Biochemist: The target is a DUF1572 domain-containing protein from an unclassified Gilvibacter, possibly just one domain of it. Its site is a helical surface with neighboring loops, and the binder has 64 residues.

Target: MKSKELADRLREVILNGTWVANTNFKDQIQDMDFQGANLSLAGRNSIGLLAQHIHYYIAGVLEAFQSGQLTIRDKFSFDFSPFESQQQWKDFQESFWKDTEALAQIIQAMPDADLGEAFIDPKYGHMQRNIDGLIEHSYYHLGQVALLKKMIAQQNGVE

Starting binder: MNIDQKAAAADLGEYARQTGDPELMAIYRALAAIDDADDDDDDDNRRRVRRLFALVARRLALNN

The two are predicted to dock like this:
């Protein structure tokens, strides 16, 4: 089981996976410049905002495991400014990769029995369900990012 | 489906129609069927929507 497999699934969606989606967040965004990350196609969330949104949940769950308190709220999960420079965008990306790996290391270190225990806030159910949910939520937005990249490329070729 | 998911599904449907990609259209039709169900808050349906968008990523990564 199970904790290592869950940790590897989190690494797959963000950092290095090819098995489920043939891609991951790092592949989709690491070569993008900050202007591309900020592009808002007809008022849609930018790719940079979607990356910040996923990182918000990863960093929040990481902090919750470290502190014992889950403090993130859905209402703040899109509350981020556009990137102001290429350096700020690269710094964010580095935080995204580092926080994902740190969370994965905590998950893989869990005894498998802990996956059946209550999540830090028990109203969200069991540990494994919440980690699964984080991974699945990340796959949803990965699909959205991949689609937005194609739509942006299509728009630029049609104007 | 929630508001964000419905907007993303609509974007997929428009892109699939414009490109003629039959796999993207099949994913869109599966999303539309979930949206037509009355129980939008069913946890199983939420997980299916997320998995369908993973398949969108898979299809688009193959076509890069």
């Amino acid at each position: 089981m199970k904790s290592k497999e869950l940790a590897d699934r989190l690494r797959e969606v963000i950092l290095n996976g090819t098995w489920v989606a043939n891609t991951n967040f790092k592949d989709q965004i690491q070569d993008m410049d900050f202007q591309g990350a900020n592009l808002s196609l007809a008022g849609r969330n930018s790719i940079g905002l979607l990356a910040q949104h996923i990182h918000y949940y990863i960093a929040g769950v990481l902090e919750a495991f470290q502190s014992g308190q889950l403090t993130i709220r859905d209402k703040f999960s899109f509350d981020f400014s556009p990137f102001e420079s290429q350096q700020q965008w690269k710094d964010f990306q580095e935080s995204f990769w580092k926080d994902t790996e740190a969370l994965a290391q905590i998950i893989q270190a869990m005894p498998d029995a802990d996956l059946g225990e209550a999540f830090i806030d028990p109203k969200y159910g069991h540990m494994q369900r919440n980690i699964d949910g984080l991974i699945e939520h990340s796959y949803y937005h990965l699909g959205q990012v991949a689609l937005l990249k194609k739509m942006i490329a299509q728009q630029n070729g049609v104007e | 489906m929630n508001i964000d998911q419905k907007a993303a599904a609509a974007d997929l449907g428009e892109y699939a129609r414009q490109t003629g990609d039959p796999e993207l259209m099949a994913i869109y039709r599966a999303l539309a069927a979930i949206d037509d169900a009355d129980d939008d808050d069913d946890d199983d349906n939420r997980r299916r929507v997320r998995r369908l968008f993973a398949l969108v990523a898979r299809r688009l990564a193959l076509n890069n």

Structural biologist: Structures and binding effects here are all computed, never measured. The binder's first and third helices meet the target's helical residues from Arg129 to Gln154, along with loop residues Trp19 to Thr23 and Arg44.

Biochemist: Binder Arg47 forms a salt bridge with target Glu136. Is the R47M variant expected to keep, gain or lose binding?

Structural biologist: Likely to keep it. Methionine only grazes Glu136, so the bridge seems dispensable. Arg47 stays.

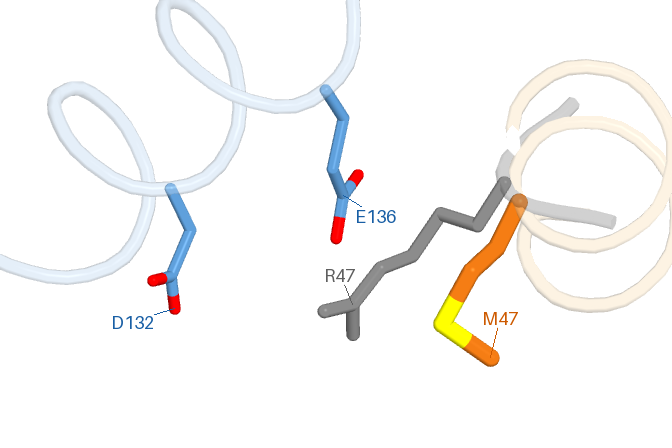
R47M near target Asp132 and Glu136, with old side chains gray, new ones orange and target residues blue. In every panel, a dashed line is a polar contact in that particular model; some don't hold up in repeat predictions, and the text doesn't count them.

Biochemist: Binder Ala54 rests on target Tyr139, and binder Arg58 hydrogen-bonds to the Trp19–Asn22 loop. Are R47K, A54L and R58V tolerated together?

Structural biologist: No, predicted affinity falls sharply, and no reliable pose emerges. Valine lacks arginine's reach and polarity, but no single replacement can be blamed.

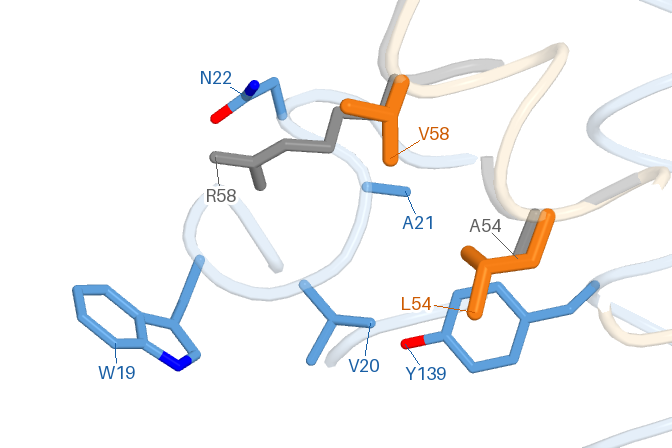
R58V and A54L with target Trp19 to Asn22 and Tyr139.

Biochemist: Binder Leu12 brushes target Leu147, while binder Phe53 lies against Tyr140 and Gly143. Do L12M, F53V and R58Y leave the target more firmly bound?

Structural biologist: No, far less firmly in the prediction, with the placement uncertain. Valine may underfill the ring's space, though the effects are mixed together.

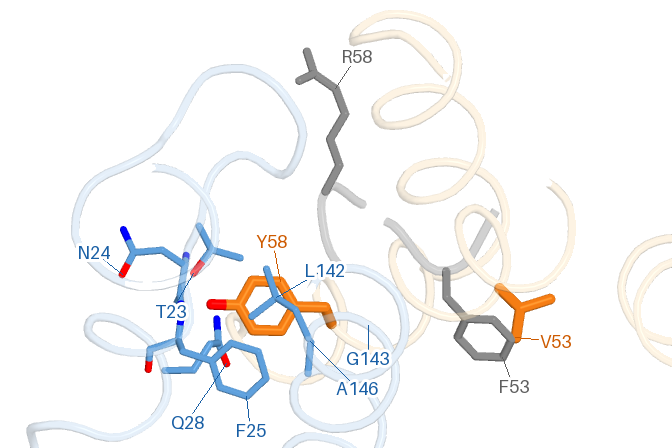
R58Y and F53V laid onto the earlier pose, near target Thr23, Phe25, Leu142 and Gly143.

Biochemist: Is binding better with R58Y alone, at that loop contact?

Structural biologist: It's predicted to be worse. Tyr58 keeps the packing and the backbone bond to target Ala21, but loses the hydrogen bonds to Trp19 and Asn22. Arginine's flexible hydrogen-bond donor probably suits this loop better.

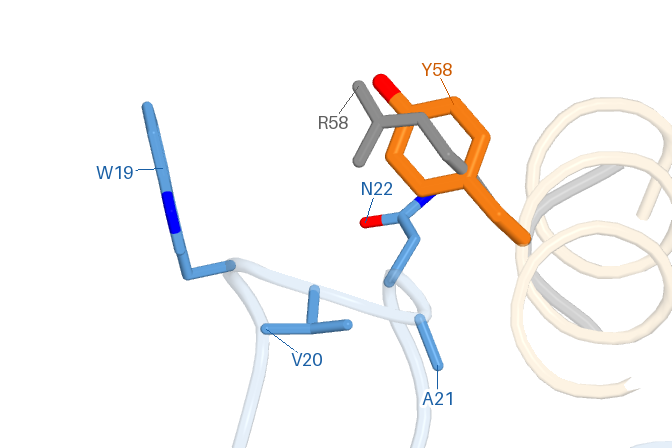
R58Y beside target Trp19 to Asn22.

Biochemist: Binder Asp4, in the first helix, hydrogen-bonds to target Tyr140. Suppose we introduce D4E. Is binding predicted to drop?

Structural biologist: No, it's predicted to stay level. The longer acid also reaches target Gln144, and binder Val49 meets Tyr140, without evident benefit. The working design is unchanged.

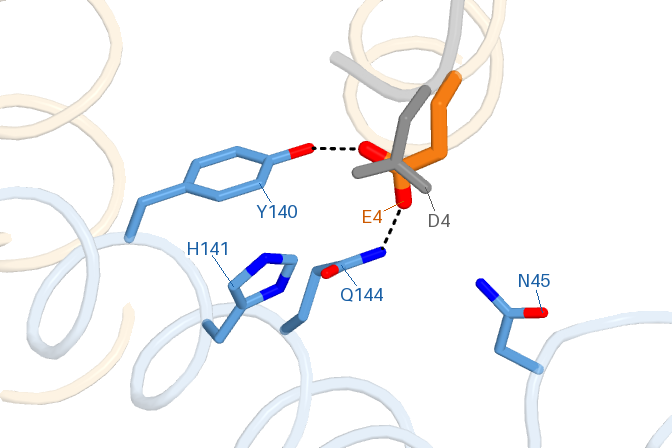
D4E near target Tyr140, His141 and Gln144.

Biochemist: Binder Leu60 nestles against target Ala146, Leu147 and Lys150. What is expected of L60K?

Structural biologist: Likely a large loss of binding, with no trustworthy pose. Lysine presumably brings charge into a greasy patch, next to an already positive residue.

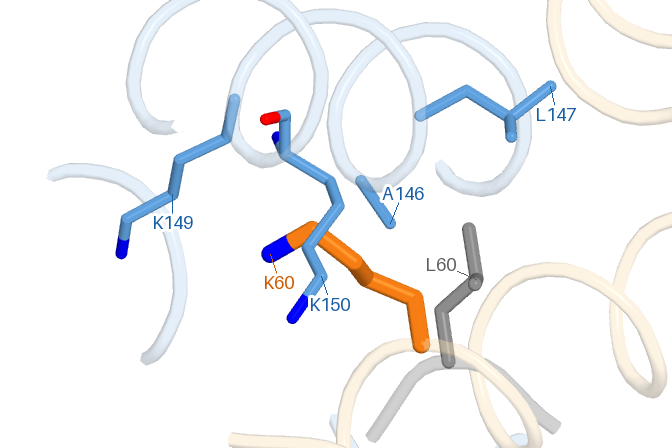
L60K among target Ala146, Leu147, Lys149 and Lys150.

Biochemist: Are F53H, A54V and R58Q tolerated, where the binder meets Tyr140, Tyr139 and the loop?

Structural biologist: No, modelled affinity drops steeply and the pose is unresolved. A more polar ring, added bulk or the missing arginine could each contribute.

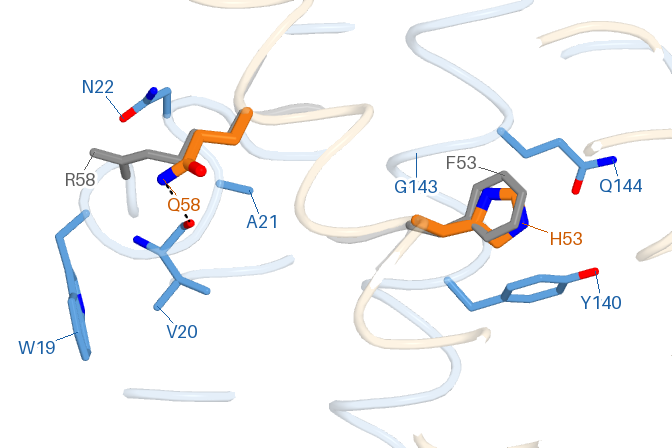
R58Q and F53H with target Trp19 to Asn22, Tyr140 and Gly143.

Biochemist: Binder Asp43, in the third helix, pairs with target Arg129. Does D43E give a firmer hold?

Structural biologist: Yes, firmer by prediction. The salt bridge persists, so the contacts don't explain the gain, though extra reach may ease its geometry. Glu43 enters the working design.

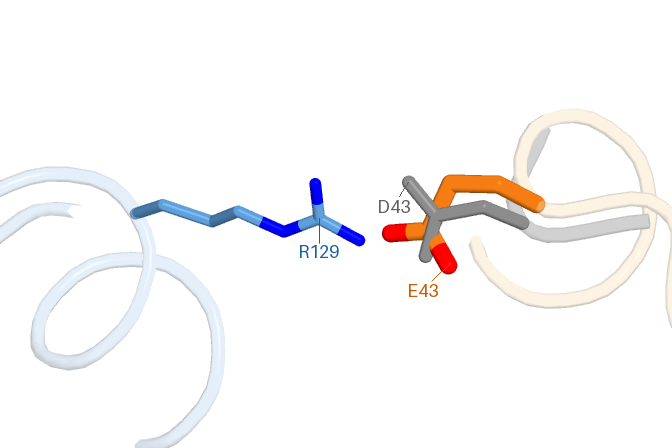
D43E beside target Arg129.

Biochemist: Now binder Asp4 only skims Tyr140, terminal Asn64 skims Lys150, and Arg58 bonds to the backbone from Trp19 to Ala21. Is binding better after D4Y, R58K and N64D?

Structural biologist: It's computed to be much worse, without a dependable pose. Lysine keeps the charge but not arginine's broad bonding surface, although its role isn't isolated.

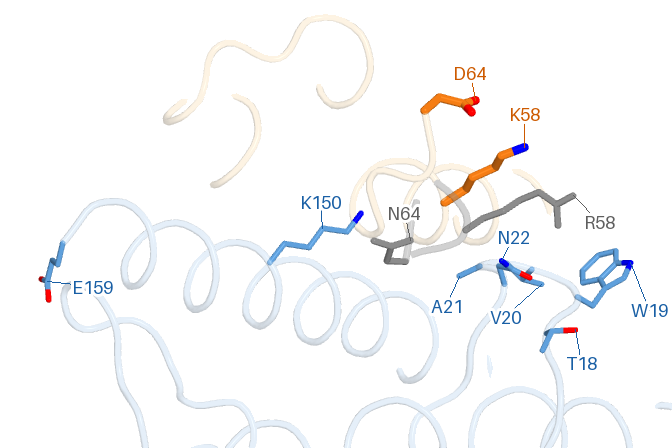
R58K and N64D with target Trp19 to Asn22 and Lys150.

Biochemist: Binder Arg50 bridges to Glu136 and touches Tyr140, while Ala61 sits on Asn22 and Thr23. Assume D4E, R50A and A61S. Does predicted binding drop?

Structural biologist: No, it rises, and all three are carried forward. Ser61 hydrogen-bonds to Asn22, Ala50 still touches Glu136, and Glu4 only skims Tyr140. Binder Ala8 gains Tyr140, while Arg58 releases Val20. A hydroxyl plausibly suits the polar loop, but the credit can't be divided.

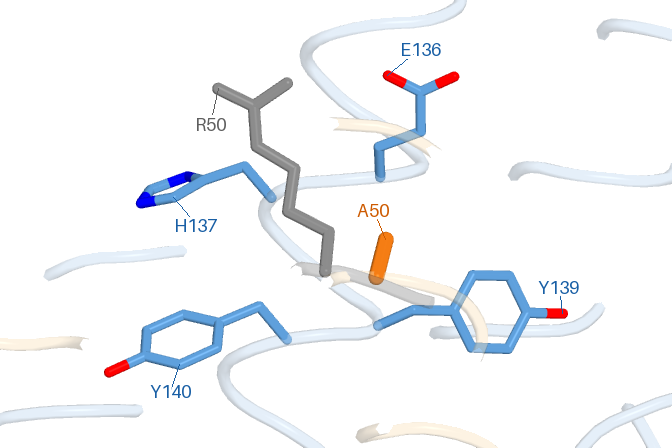
R50A near target Glu136, His137, Tyr139 and Tyr140.

Biochemist: E43Q, A50T and L60D alter the binder residues touching Arg129, Glu136 and the Leu147 patch. Keep, gain or lose?

Structural biologist: Likely to lose heavily. Neither Gln43 nor Asp60 keeps a stable contact. Thr50 reaches Tyr139 and other packing shifts, but that probably can't repay a lost salt bridge and hydrophobic anchor.

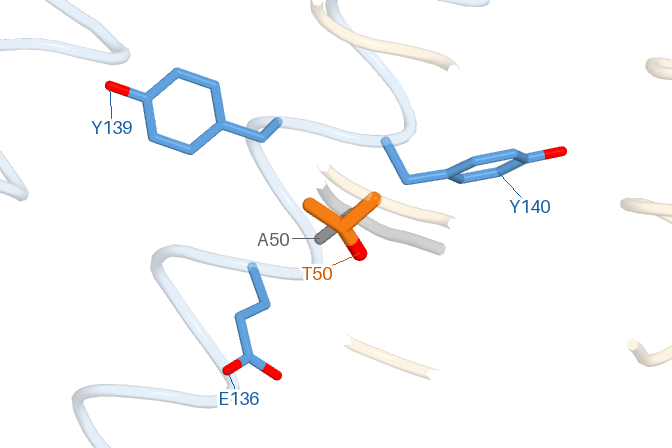
A50T near target Glu136, Tyr139 and Tyr140.

Biochemist: Binder Glu4 and Phe53 border Tyr140, and Arg47 pairs with Glu136. Are E4D, R47K and F53I tolerated?

Structural biologist: No, expected affinity plunges, and the pose is doubtful. I suspect the lost ring, since earlier designs accommodated Asp4 and Met47, but that's inference.

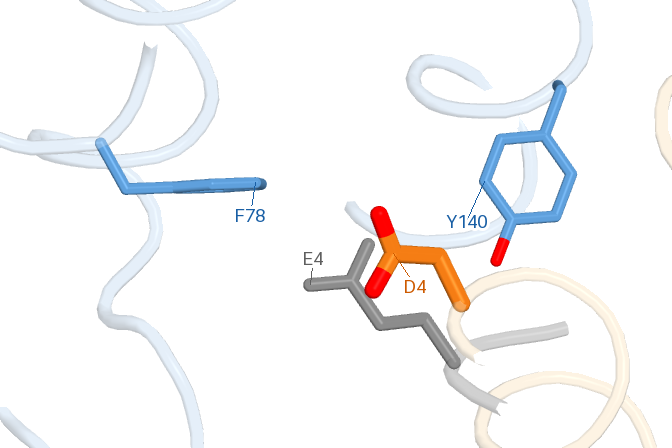
E4D near target Phe78 and Tyr140.

Biochemist: Binder Leu62 leans on target Asn22. Is the L62F variant bound more firmly?

Structural biologist: No, about as firmly in the model. The ring hardly meets Asn22, suggesting a peripheral position. Leu62 stays.

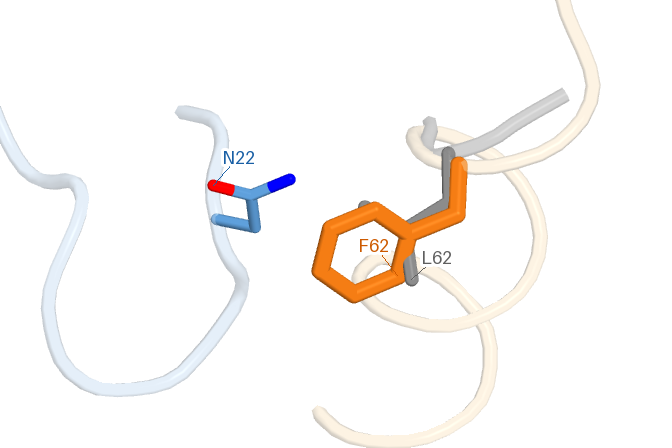
L62F beside target Asn22.

Biochemist: Binder Ala8 touches Tyr140, and binder Arg46 bridges to Glu136 while lying near Arg129. Is binding better after A8S and R46N?

Structural biologist: Better, yes, as predicted, and both join the working design. Ser8 hydrogen-bonds to Tyr140 and Gln144, while Asn46 makes no lasting contact. The new bonds, relief of like-charge repulsion, or both may help.

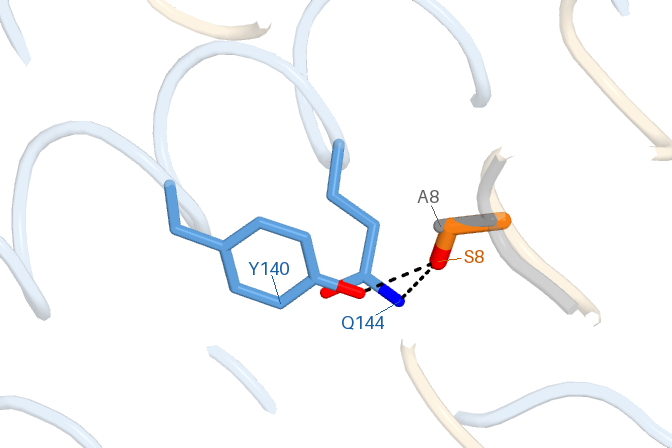
A8S with target Tyr140 and Gln144.

Biochemist: Binder Ala57 touches Leu142, and Arg58 lies along Ala21 and Asn22. With A57I and R58T, is binding predicted to drop?

Structural biologist: Yes, greatly. Ile57 adds Ala21 and Gly143, and Thr58 bonds to Val20's backbone, but binder residues 54, 61 and 62 lose packing. Added bulk or the shortened side chain may unseat the helix.

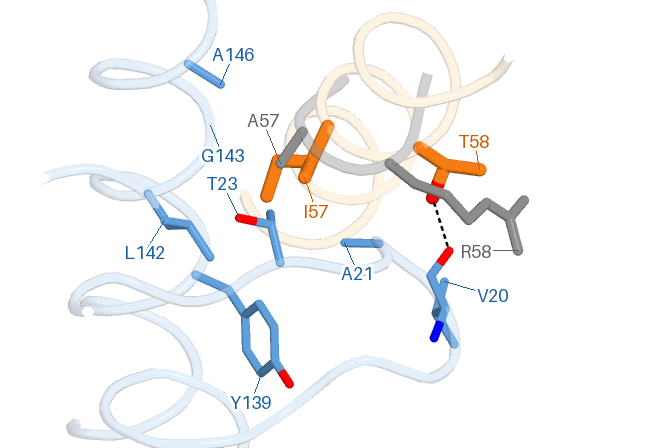
A57I and R58T near target Val20, Ala21, Leu142 and Gly143.

Biochemist: What is expected of F53R alone, replacing the binder ring against Tyr140 and Gly143?

Structural biologist: Likely a severe loss, with no credible pose. Glycine leaves a shallow surface that a flat, nonpolar ring probably covers best, consistent with every variant here.

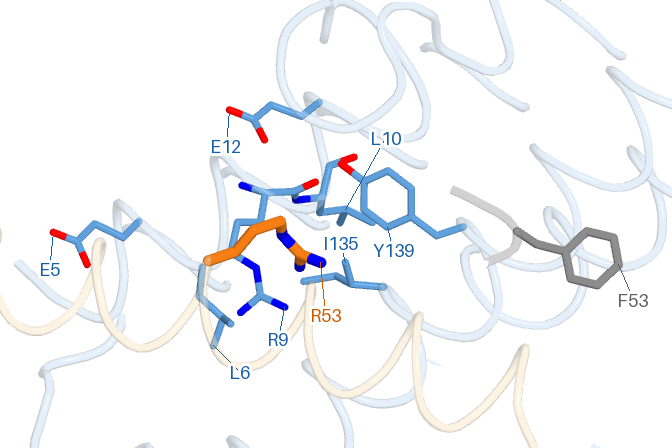
F53R laid onto the earlier pose, near target Arg9, Glu12, Ile135 and Tyr139.

Biochemist: Which design is best overall?

Structural biologist: The one carrying D4E, A8S, D43E, R46N, R50A and A61S. It is predicted to bind far better than the start, with a confidently modelled interface.

Final binder: MNIEQKASAADLGEYARQTGDPELMAIYRALAAIDDADDDDDEDNNRRVARLFALVARRLSLNN

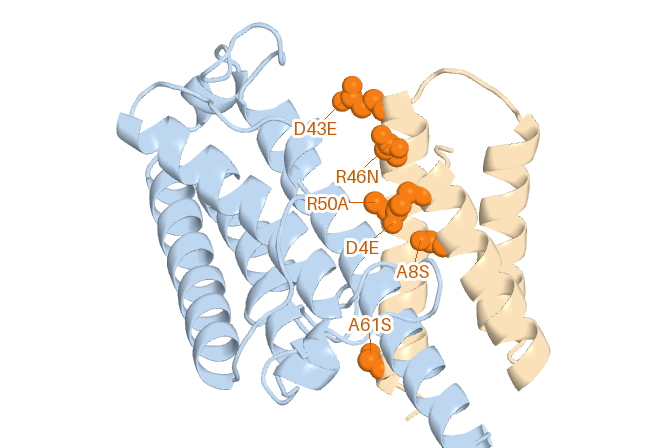
The final complex, target pale blue and binder pale orange, with changed side chains as orange spheres.

Biochemist: So what does this target want from a binder?

Structural biologist: The predictions favor Phe53 over target Tyr140 and Gly143, Leu60 on the Leu147 patch, Arg58 along the loop, and Glu43 facing Arg129. They also favor serines at binder positions 8 and 61, alanine at 50 and neutral Asn46, though these arrived in groups. Binder Asp11 with Arg44 and Tyr15 against Leu147 persist, untested individually. Positions 4, 47 and 62 allow some latitude.

The predictions argue against charge at 60 and against replacing Phe53 or Arg58. Enlarging Ala54 or Ala57 also looks risky, though that appears only in combined variants.